# Reshaping a minibinder against a SLAP domain-containing protein

Our target is a SLAP domain-containing protein from Heyndrickxia, possibly a single domain of it: MQNLQFERAWDKTISEKDRERINNVFLKTNSSTNRGIQFTPLWQAVNHKSELLVTTLIQNFSEQTLIFNNRKLLYFKNNKLIAEHIFSIPNLLVERNTSIPWTFIFPVNSVLQQADLLNGYIEMDEKNN

Our starting design is a helical minibinder of 63 residues: MLSKKVKKKIRKASEKDPEALSFFAIVQEILKEEYEPEEAQKIFDKIRKNYSSEELLEELAKD

Predicted structure:
């Protein structure tokens, strides 16, 4: 059985609309047939620094804790690579059978095109980088 | 609706890199820097009640 968790600052500050949206996504995707690590899209935006902000529900359907230590994440739209970046987030631990929302920031120099950036998805690069 | 004064102050939130914090947590931190505690909380509560993250980012991108 999956658990939906919010990091403390998220839990204290998240808007009512965002909480409802995340809960609905969790309920729709909380399936015993899912495997491994999934990054289920929530929303995306571009900030004033032209960085791509990808908010995703990190879903760990495995029995092992997921950590982000030099973890390369890829952002795709329609199977086209749009951005990639290496993330080290020592305070983010995704325990077994746990879903947690998180925003990944892709710096402007990691974004490979200037338009059509929204409605994509994250995948983890399994080549151990 | 957000006043132009408040939008100008919290626009900095989209310039920060919050490795451990949500976007709204950064907005809250900025409001705490710019306003007295009670006023900051009132402004933050209105934002949190009325906006999704997506809507707030769109609003801050406008002039």
């Amino acid at each position: 059985m999956q658990n939906l968790q919010f990091e403390r600052a998220w839990d204290k500050t998240i808007s009512e609309k965002d909480r409802e949206r995340i809960n609905n996504v969790f309920l729709k995707t909380n399936s015993s047939t899912n495997r491994g690590i999934q990054f289920t899209p929530l929303w995306q935006a571009v900030n004033h620094k032209s960085e791509l902000l990808v908010t995703t529900l990190i879903q760990n359907f495995s029995e092992q804790t997921l950590i982000f230590n030099n973890r390369k994440l890829l952002y795709f739209k329609n199977n086209k690579l749009i951005a990639e970046h290496i993330f080290s987030i020592p305070n983010l631990l995704v325990e077994r059978n746990t879903s947690i929302p998180w925003t990944f920031i892709f710096p402007v120099n990691s974004v490979l095109q200037q338009a059509d950036l929204l409605n994509g998805y994250i995948e983890m690069d399994e080549k151990n980088n | 609706m957000l006043s132009k004064k408040v939008k100008k102050k919290i626009r900095k939130a989209s310039e920060k890199d919050p490795e451990a914090l949500s976007f709204f947590a950064i907005v809250q931190e900025i409001l705490k820097e710019e306003y007295e505690p009670e006023e900051a909380q009132k402004i933050f509560d209105k934002i949190r009640k009325n906006y999704s993250s997506e809507e707030l980012l769109e609003e801050l991108a406008k002039d």

Let's look at the site. One part is the target's stretch from W10 to D18, mostly helical, with a short loop at I14 and S15. Beside it lie strands bearing W43, L53, T103 and I105, and a loop bearing H48 and K49. At each step we change one binder residue and compare the result with the current lead, the best design so far. All structures and binding effects here are model predictions, so experiments might show something different.

## F to L at position 44

Relative to the starting design, F to L at position 44 is predicted to disfavor complex formation. F44, in the binder's third helix, rests against target T13. With leucine, the binder has no reliable placement on the target. Leucine is still hydrophobic, so the ring's size or flat shape may be what counts.

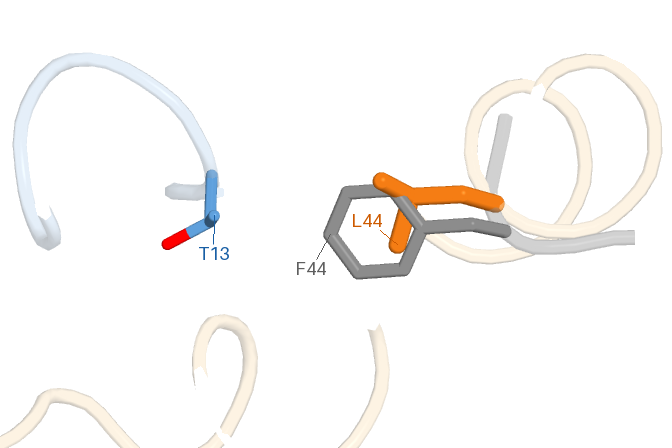
F to L at binder position 44 beside target T13, with the old side chain gray, the new one orange and target residues blue. Throughout, dashed lines are the polar contacts of just the one model drawn; a bond that most other predictions lack is treated as absent in the text.

## R to W at position 48

Following R to W at position 48, the complex shows impaired binding in the model. R48, also in the third helix, lies along target T13, I14 and S15. It hydrogen-bonds to the backbone of I14, while its own backbone pairs with that of E16. The tryptophan variant cannot be placed with confidence. A rigid double ring probably cannot follow arginine's path.

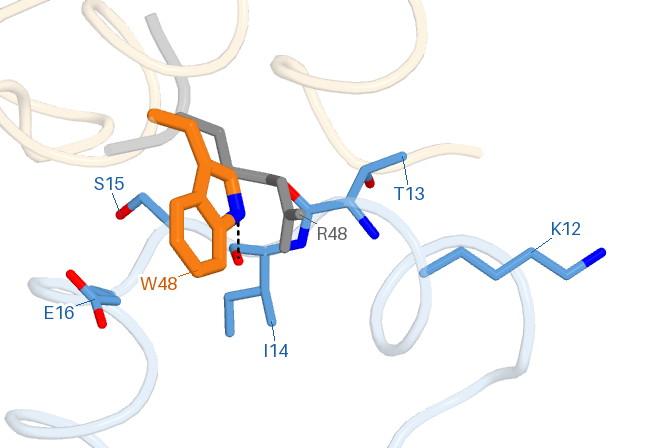
R to W at binder position 48, with target residues K12 through E16.

## L to F at position 21

With L to F at position 21, predicted affinity rises. In the loop before the binder's second helix, L21 only grazes target A9 and W10. F21 instead settles against L53, T103 and I105, a largely nonpolar strand surface that plausibly suits a broad ring. Elsewhere, binder E54 gains contact with target W43, and binder S22 loses its hydrogen bond to T13. We carry F21 forward in the current lead.

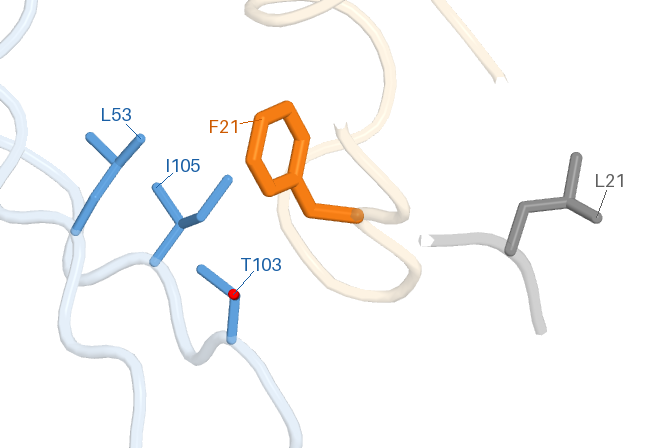
L to F at binder position 21, with target L53, T103 and I105 and the old binder laid onto the new pose.

## S to L at position 52

Relative to the current lead, S to L at position 52 seems to strongly disfavor the modelled complex. S52 sits in the loop just before the binder's fourth helix, against target K17. Leucine leaves the pose uncertain. It may crowd the target or disturb the turn, since serine often helps start a helix.

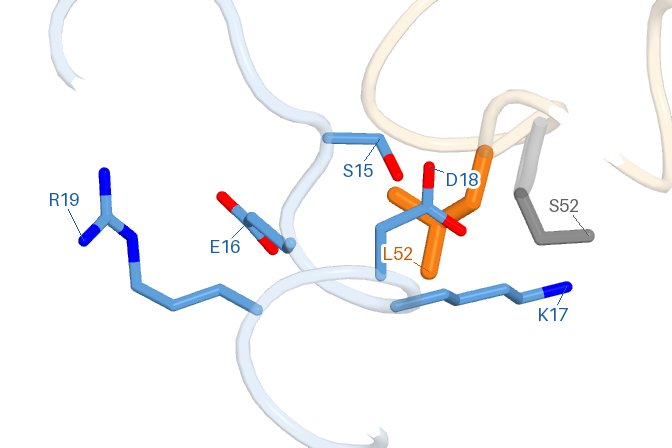
S to L at binder position 52, laid onto the earlier pose, with target S15 through R19.

## R to P at position 48

After R to P at position 48, predicted binding is badly impaired. R48 runs along target T13 to S15 and shares a backbone hydrogen bond with E16; with proline, no dependable pose emerges. Proline lacks both arginine's reach and a backbone NH, and it likely distorts the helix too.

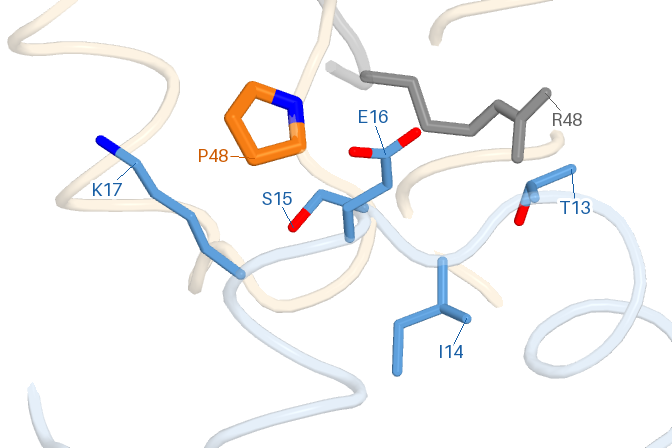
R to P at binder position 48, laid onto the earlier pose, with target T13 through K17.

## L to E at position 57

For the variant with L to E at position 57, computed affinity falls. L57, in the fourth helix, lightly brushes target A45, and E57 just as lightly brushes target L53. Those faint contacts explain little, though a charge may be unwelcome beside these nonpolar residues.

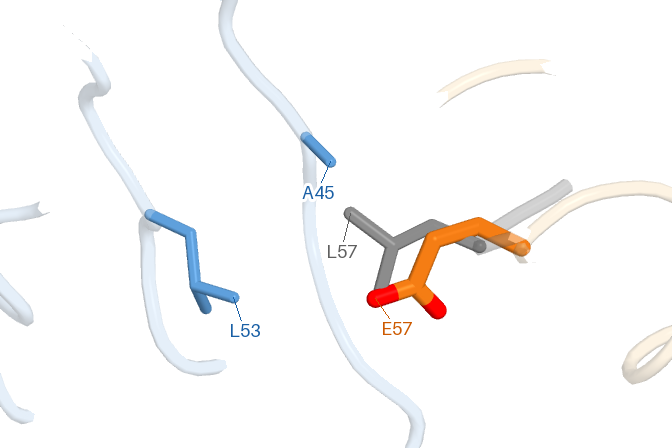
L to E at binder position 57, with target A45 and L53.

## L to Y at position 60

L to Y at position 60 is predicted to disfavor complex formation. L60, further along the fourth helix, skims target H48, whereas Y60 keeps no consistent contact. Binder E15 gains packing and a hydrogen bond with H48, and binder A61 meets target N47. The contacts don't account for the decline.

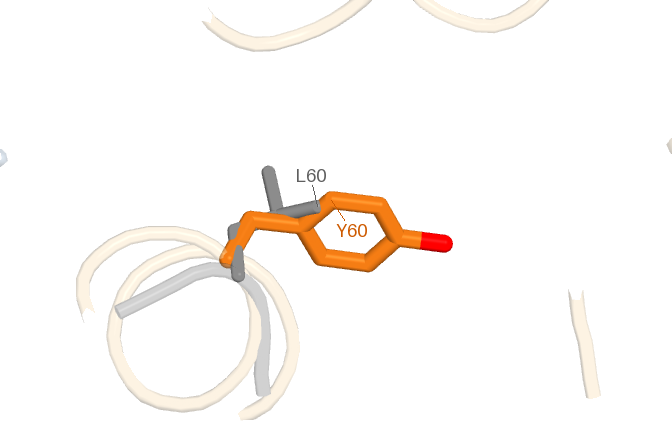
L to Y at binder position 60, with no target residue close enough to draw.

## F to N at position 24

Following F to N at position 24, the complex shows weaker modelled binding. F24, in the second helix, presses against target T13 and S15. With asparagine, the binder finds no well-defined placement. A small polar amide presumably cannot supply the ring's packing surface.

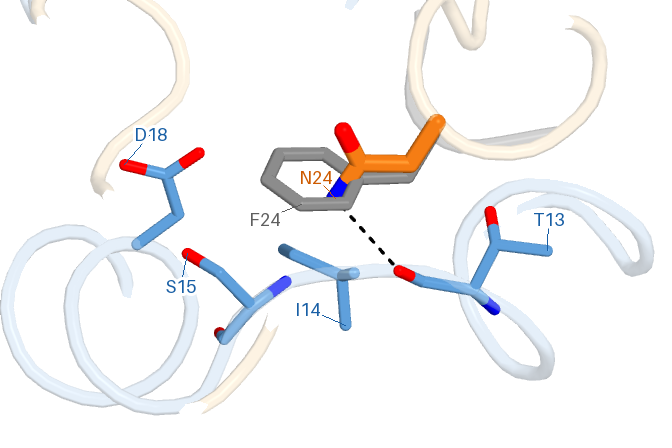
F to N at binder position 24, with target T13, I14, S15 and D18.

## S to A at position 53

With S to A at position 53, expected affinity falls. Binder S53, at the start of the fourth helix, touches target W43 and hydrogen-bonds to D18 through both backbone and side chain. Alanine keeps the W43 contact and the backbone bond. It seems to give up the hydroxyl's bond while offering nothing in return.

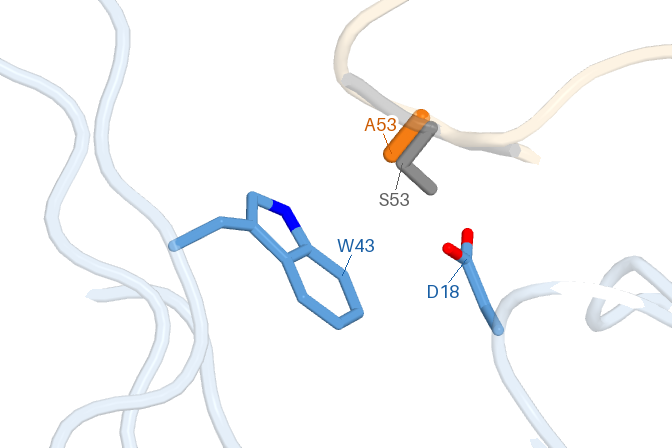
S to A at binder position 53, with target D18 and W43.

## F to V at position 21

Relative to the current lead, F to V at position 21 works against the predicted complex. F21 reaches target L53, T103 and I105, while V21 only skirts W10. The bond from binder S22 to target T13 returns, but apparently cannot compensate. This resembles the original leucine: both are hydrophobic, and both miss the strand surface.

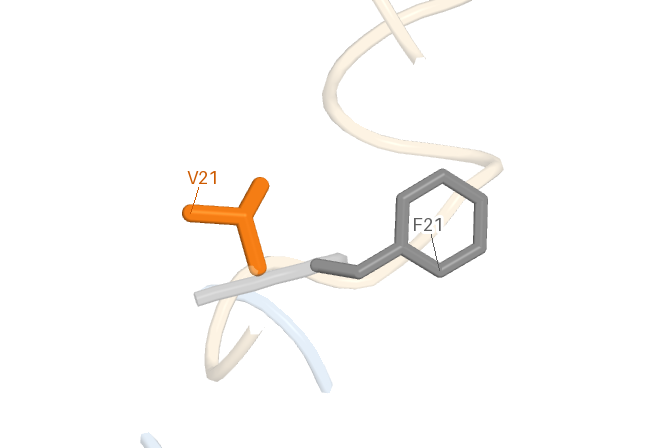
F to V at binder position 21, with the old binder laid onto the new pose and no target residue close enough to draw.

## R to F at position 48

Following R to F at position 48, modelled binding is severely impaired. Arginine's contacts along target T13 to E16 give way to an unresolved pose. As with tryptophan, an aromatic ring appears a poor substitute for a long, flexible side chain with a polar tip.

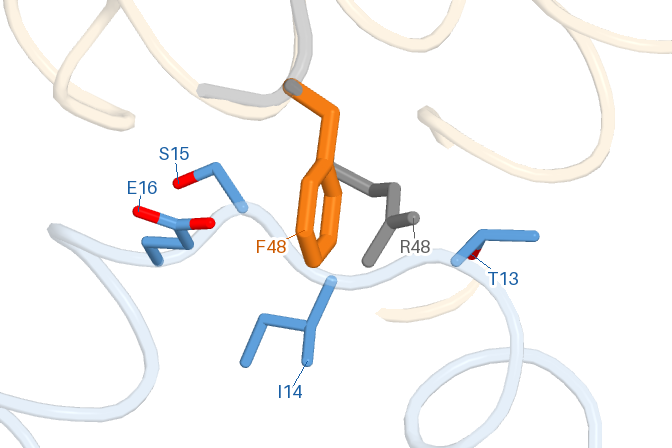
R to F at binder position 48, laid onto the earlier pose, with target T13 through E16.

## E to Q at position 54

For E to Q at position 54, predicted affinity rises. E54, in the fourth helix, forms a salt bridge with target R21 and leans on W43. Q54 gives up the bridge, stays against W43 and hydrogen-bonds to the backbone of Q44. Binder A20 also picks up target W102. Glutamine's amide can donate a hydrogen bond, which a carboxylate cannot, and that may be worth more here than the charge. Q54 joins F21 in the current lead.

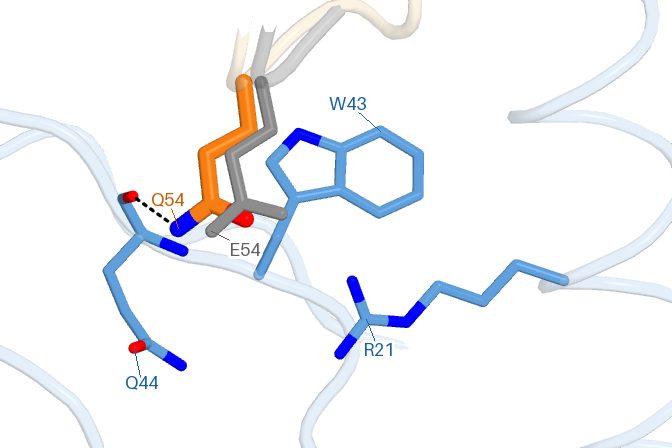
E to Q at binder position 54, with target R21, W43 and Q44.

## S to M at position 53

S to M at position 53 is predicted to favor complex formation. Methionine loses serine's side-chain bond to target D18 but keeps the backbone bond, and it touches W10 as well as W43. Elsewhere, binder A20 leaves target W102, and binder S22 leaves A9. Recall that alanine also lost the hydroxyl. Methionine probably repays that loss by reaching both tryptophans, and we keep it in the current lead.

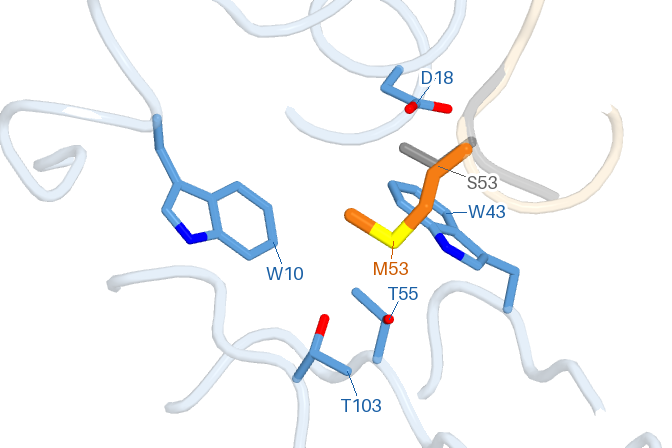
S to M at binder position 53, with target W10, D18, W43, T55 and T103.

## L to Y at position 60, with M53 and Q54 present

Following L to Y at position 60 in this newer lead, predicted binding is again impaired. Both side chains make only glancing contact with target H48. Binder E19 gains a hydrogen bond to target N91, and binder A20 meets E7 and W102. However, binder R48 loses its backbone bond to target E16, and binder K49 loses contact with that same residue. Loosening around E16 may outweigh the gains.

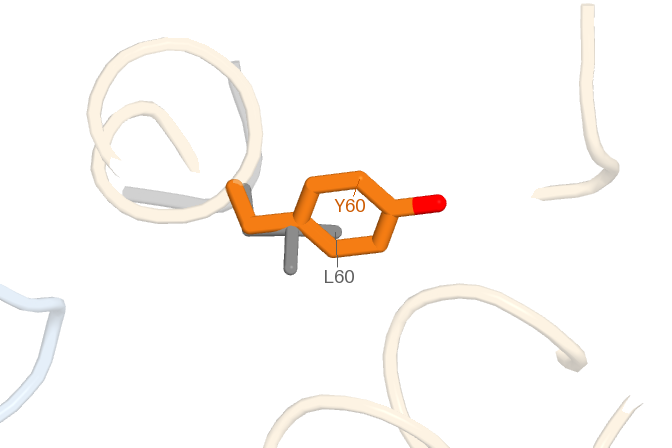
L to Y at binder position 60 in the newer lead, with no target residue close enough to draw.

## R to M at position 48

With R to M at position 48, computed affinity falls sharply. In the current lead, R48 hydrogen-bonds to the backbones of target T13, I14 and E16 and lies against T13 and S15. Methionine yields no trustworthy pose. It is long and flexible too, so arginine's hydrogen-bonding tip is likely an important missing piece.

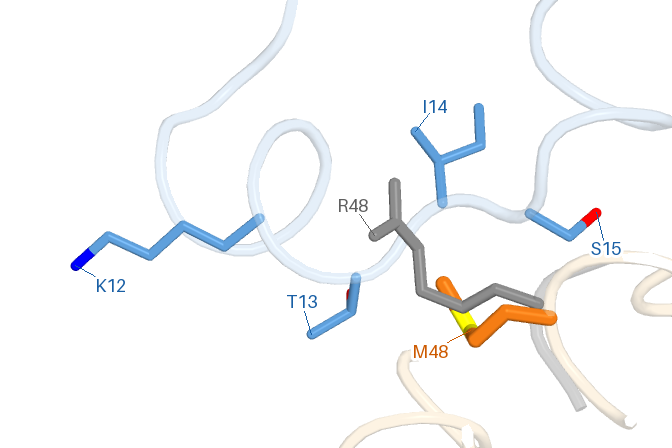
R to M at binder position 48, with target K12 through S15.

## F to L at position 24

Relative to the current lead, F to L at position 24 strongly disfavors the predicted complex. F24 now covers target T13, I14 and S15, and with leucine the binder's placement becomes uncertain. Taken with asparagine, this suggests that the position needs the ring's shape as well as nonpolar character.

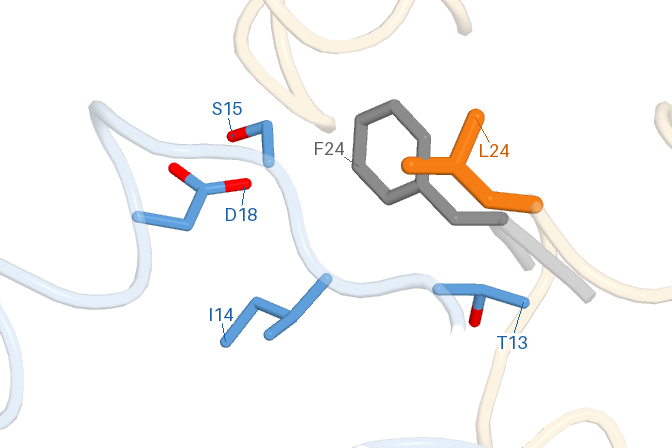
F to L at binder position 24, with target T13, I14, S15 and D18.

## F to Y at position 24

After F to Y at position 24, the complex shows greatly impaired binding in the model. Tyrosine retains the ring's contacts and adds hydrogen bonds to target S15 and D18. But binder A25 loses its packing and backbone bond with target T13, and binder K49 loses E16. Making room for the hydroxyl may shift these neighbors, so new hydrogen bonds can come at a net cost.

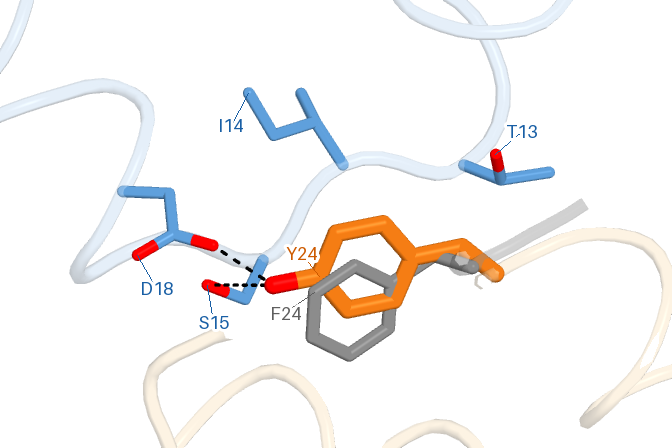
F to Y at binder position 24, with target T13, I14, S15 and D18.

## F to G at position 21

For F to G at position 21, predicted affinity drops steeply. Both residues make a backbone hydrogen bond to target W10, but glycine has no side chain to meet L53, T103 and I105. Binder F24 also loses touch with target I14. As with valine, the vacated strand surface is the likely cause, perhaps compounded by a floppier loop.

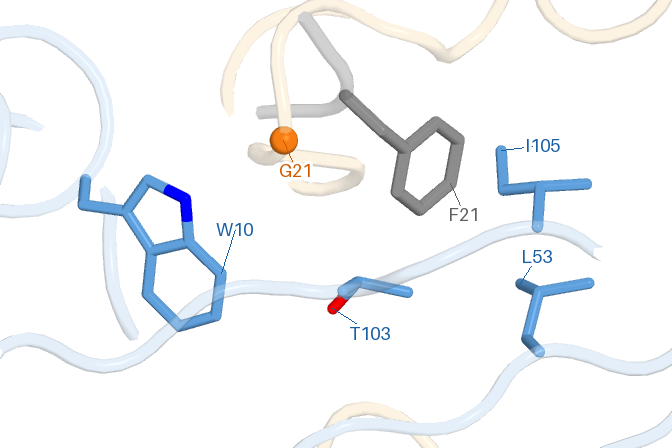
F to G at binder position 21, with target W10, L53, T103 and I105.

## What this target asks of a binder

Our best design carries L to F at position 21, S to M at position 53 and E to Q at position 54. It is predicted to bind far better than the start, with a confidently modelled interface.

Here is its sequence: MLSKKVKKKIRKASEKDPEAFSFFAIVQEILKEEYEPEEAQKIFDKIRKNYSMQELLEELAKD

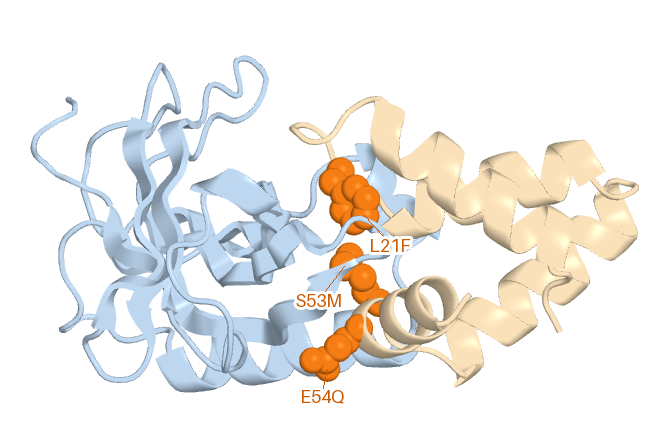
The whole final complex, with the target pale blue, the binder pale orange and side chains that differ from the start as orange spheres.

The predictions favor a close fit along the target's T13 to D18. On the binder, that means phenylalanine at 24 and 44, arginine at 48 to bond with the target's backbone, and a small serine at 52. Binder A25, N50 and Y51 add backbone hydrogen bonds, and E55 pairs with target K17, though we never varied these.

Toward the strands, the predictions favor phenylalanine at binder position 21 to cover target L53, T103 and I105. They prefer methionine at 53, against target W10 and W43, and a neutral amide at 54, bonding to the backbone of Q44.

They argue against shrinking any of those phenylalanines, adding a hydroxyl at 24, replacing R48 or putting leucine at 52. They also disfavor alanine at 53, and glutamate at 57 or tyrosine at 60 in place of leucine. Above all, they suggest covering the target's nonpolar surface while preserving the contacts along its backbone.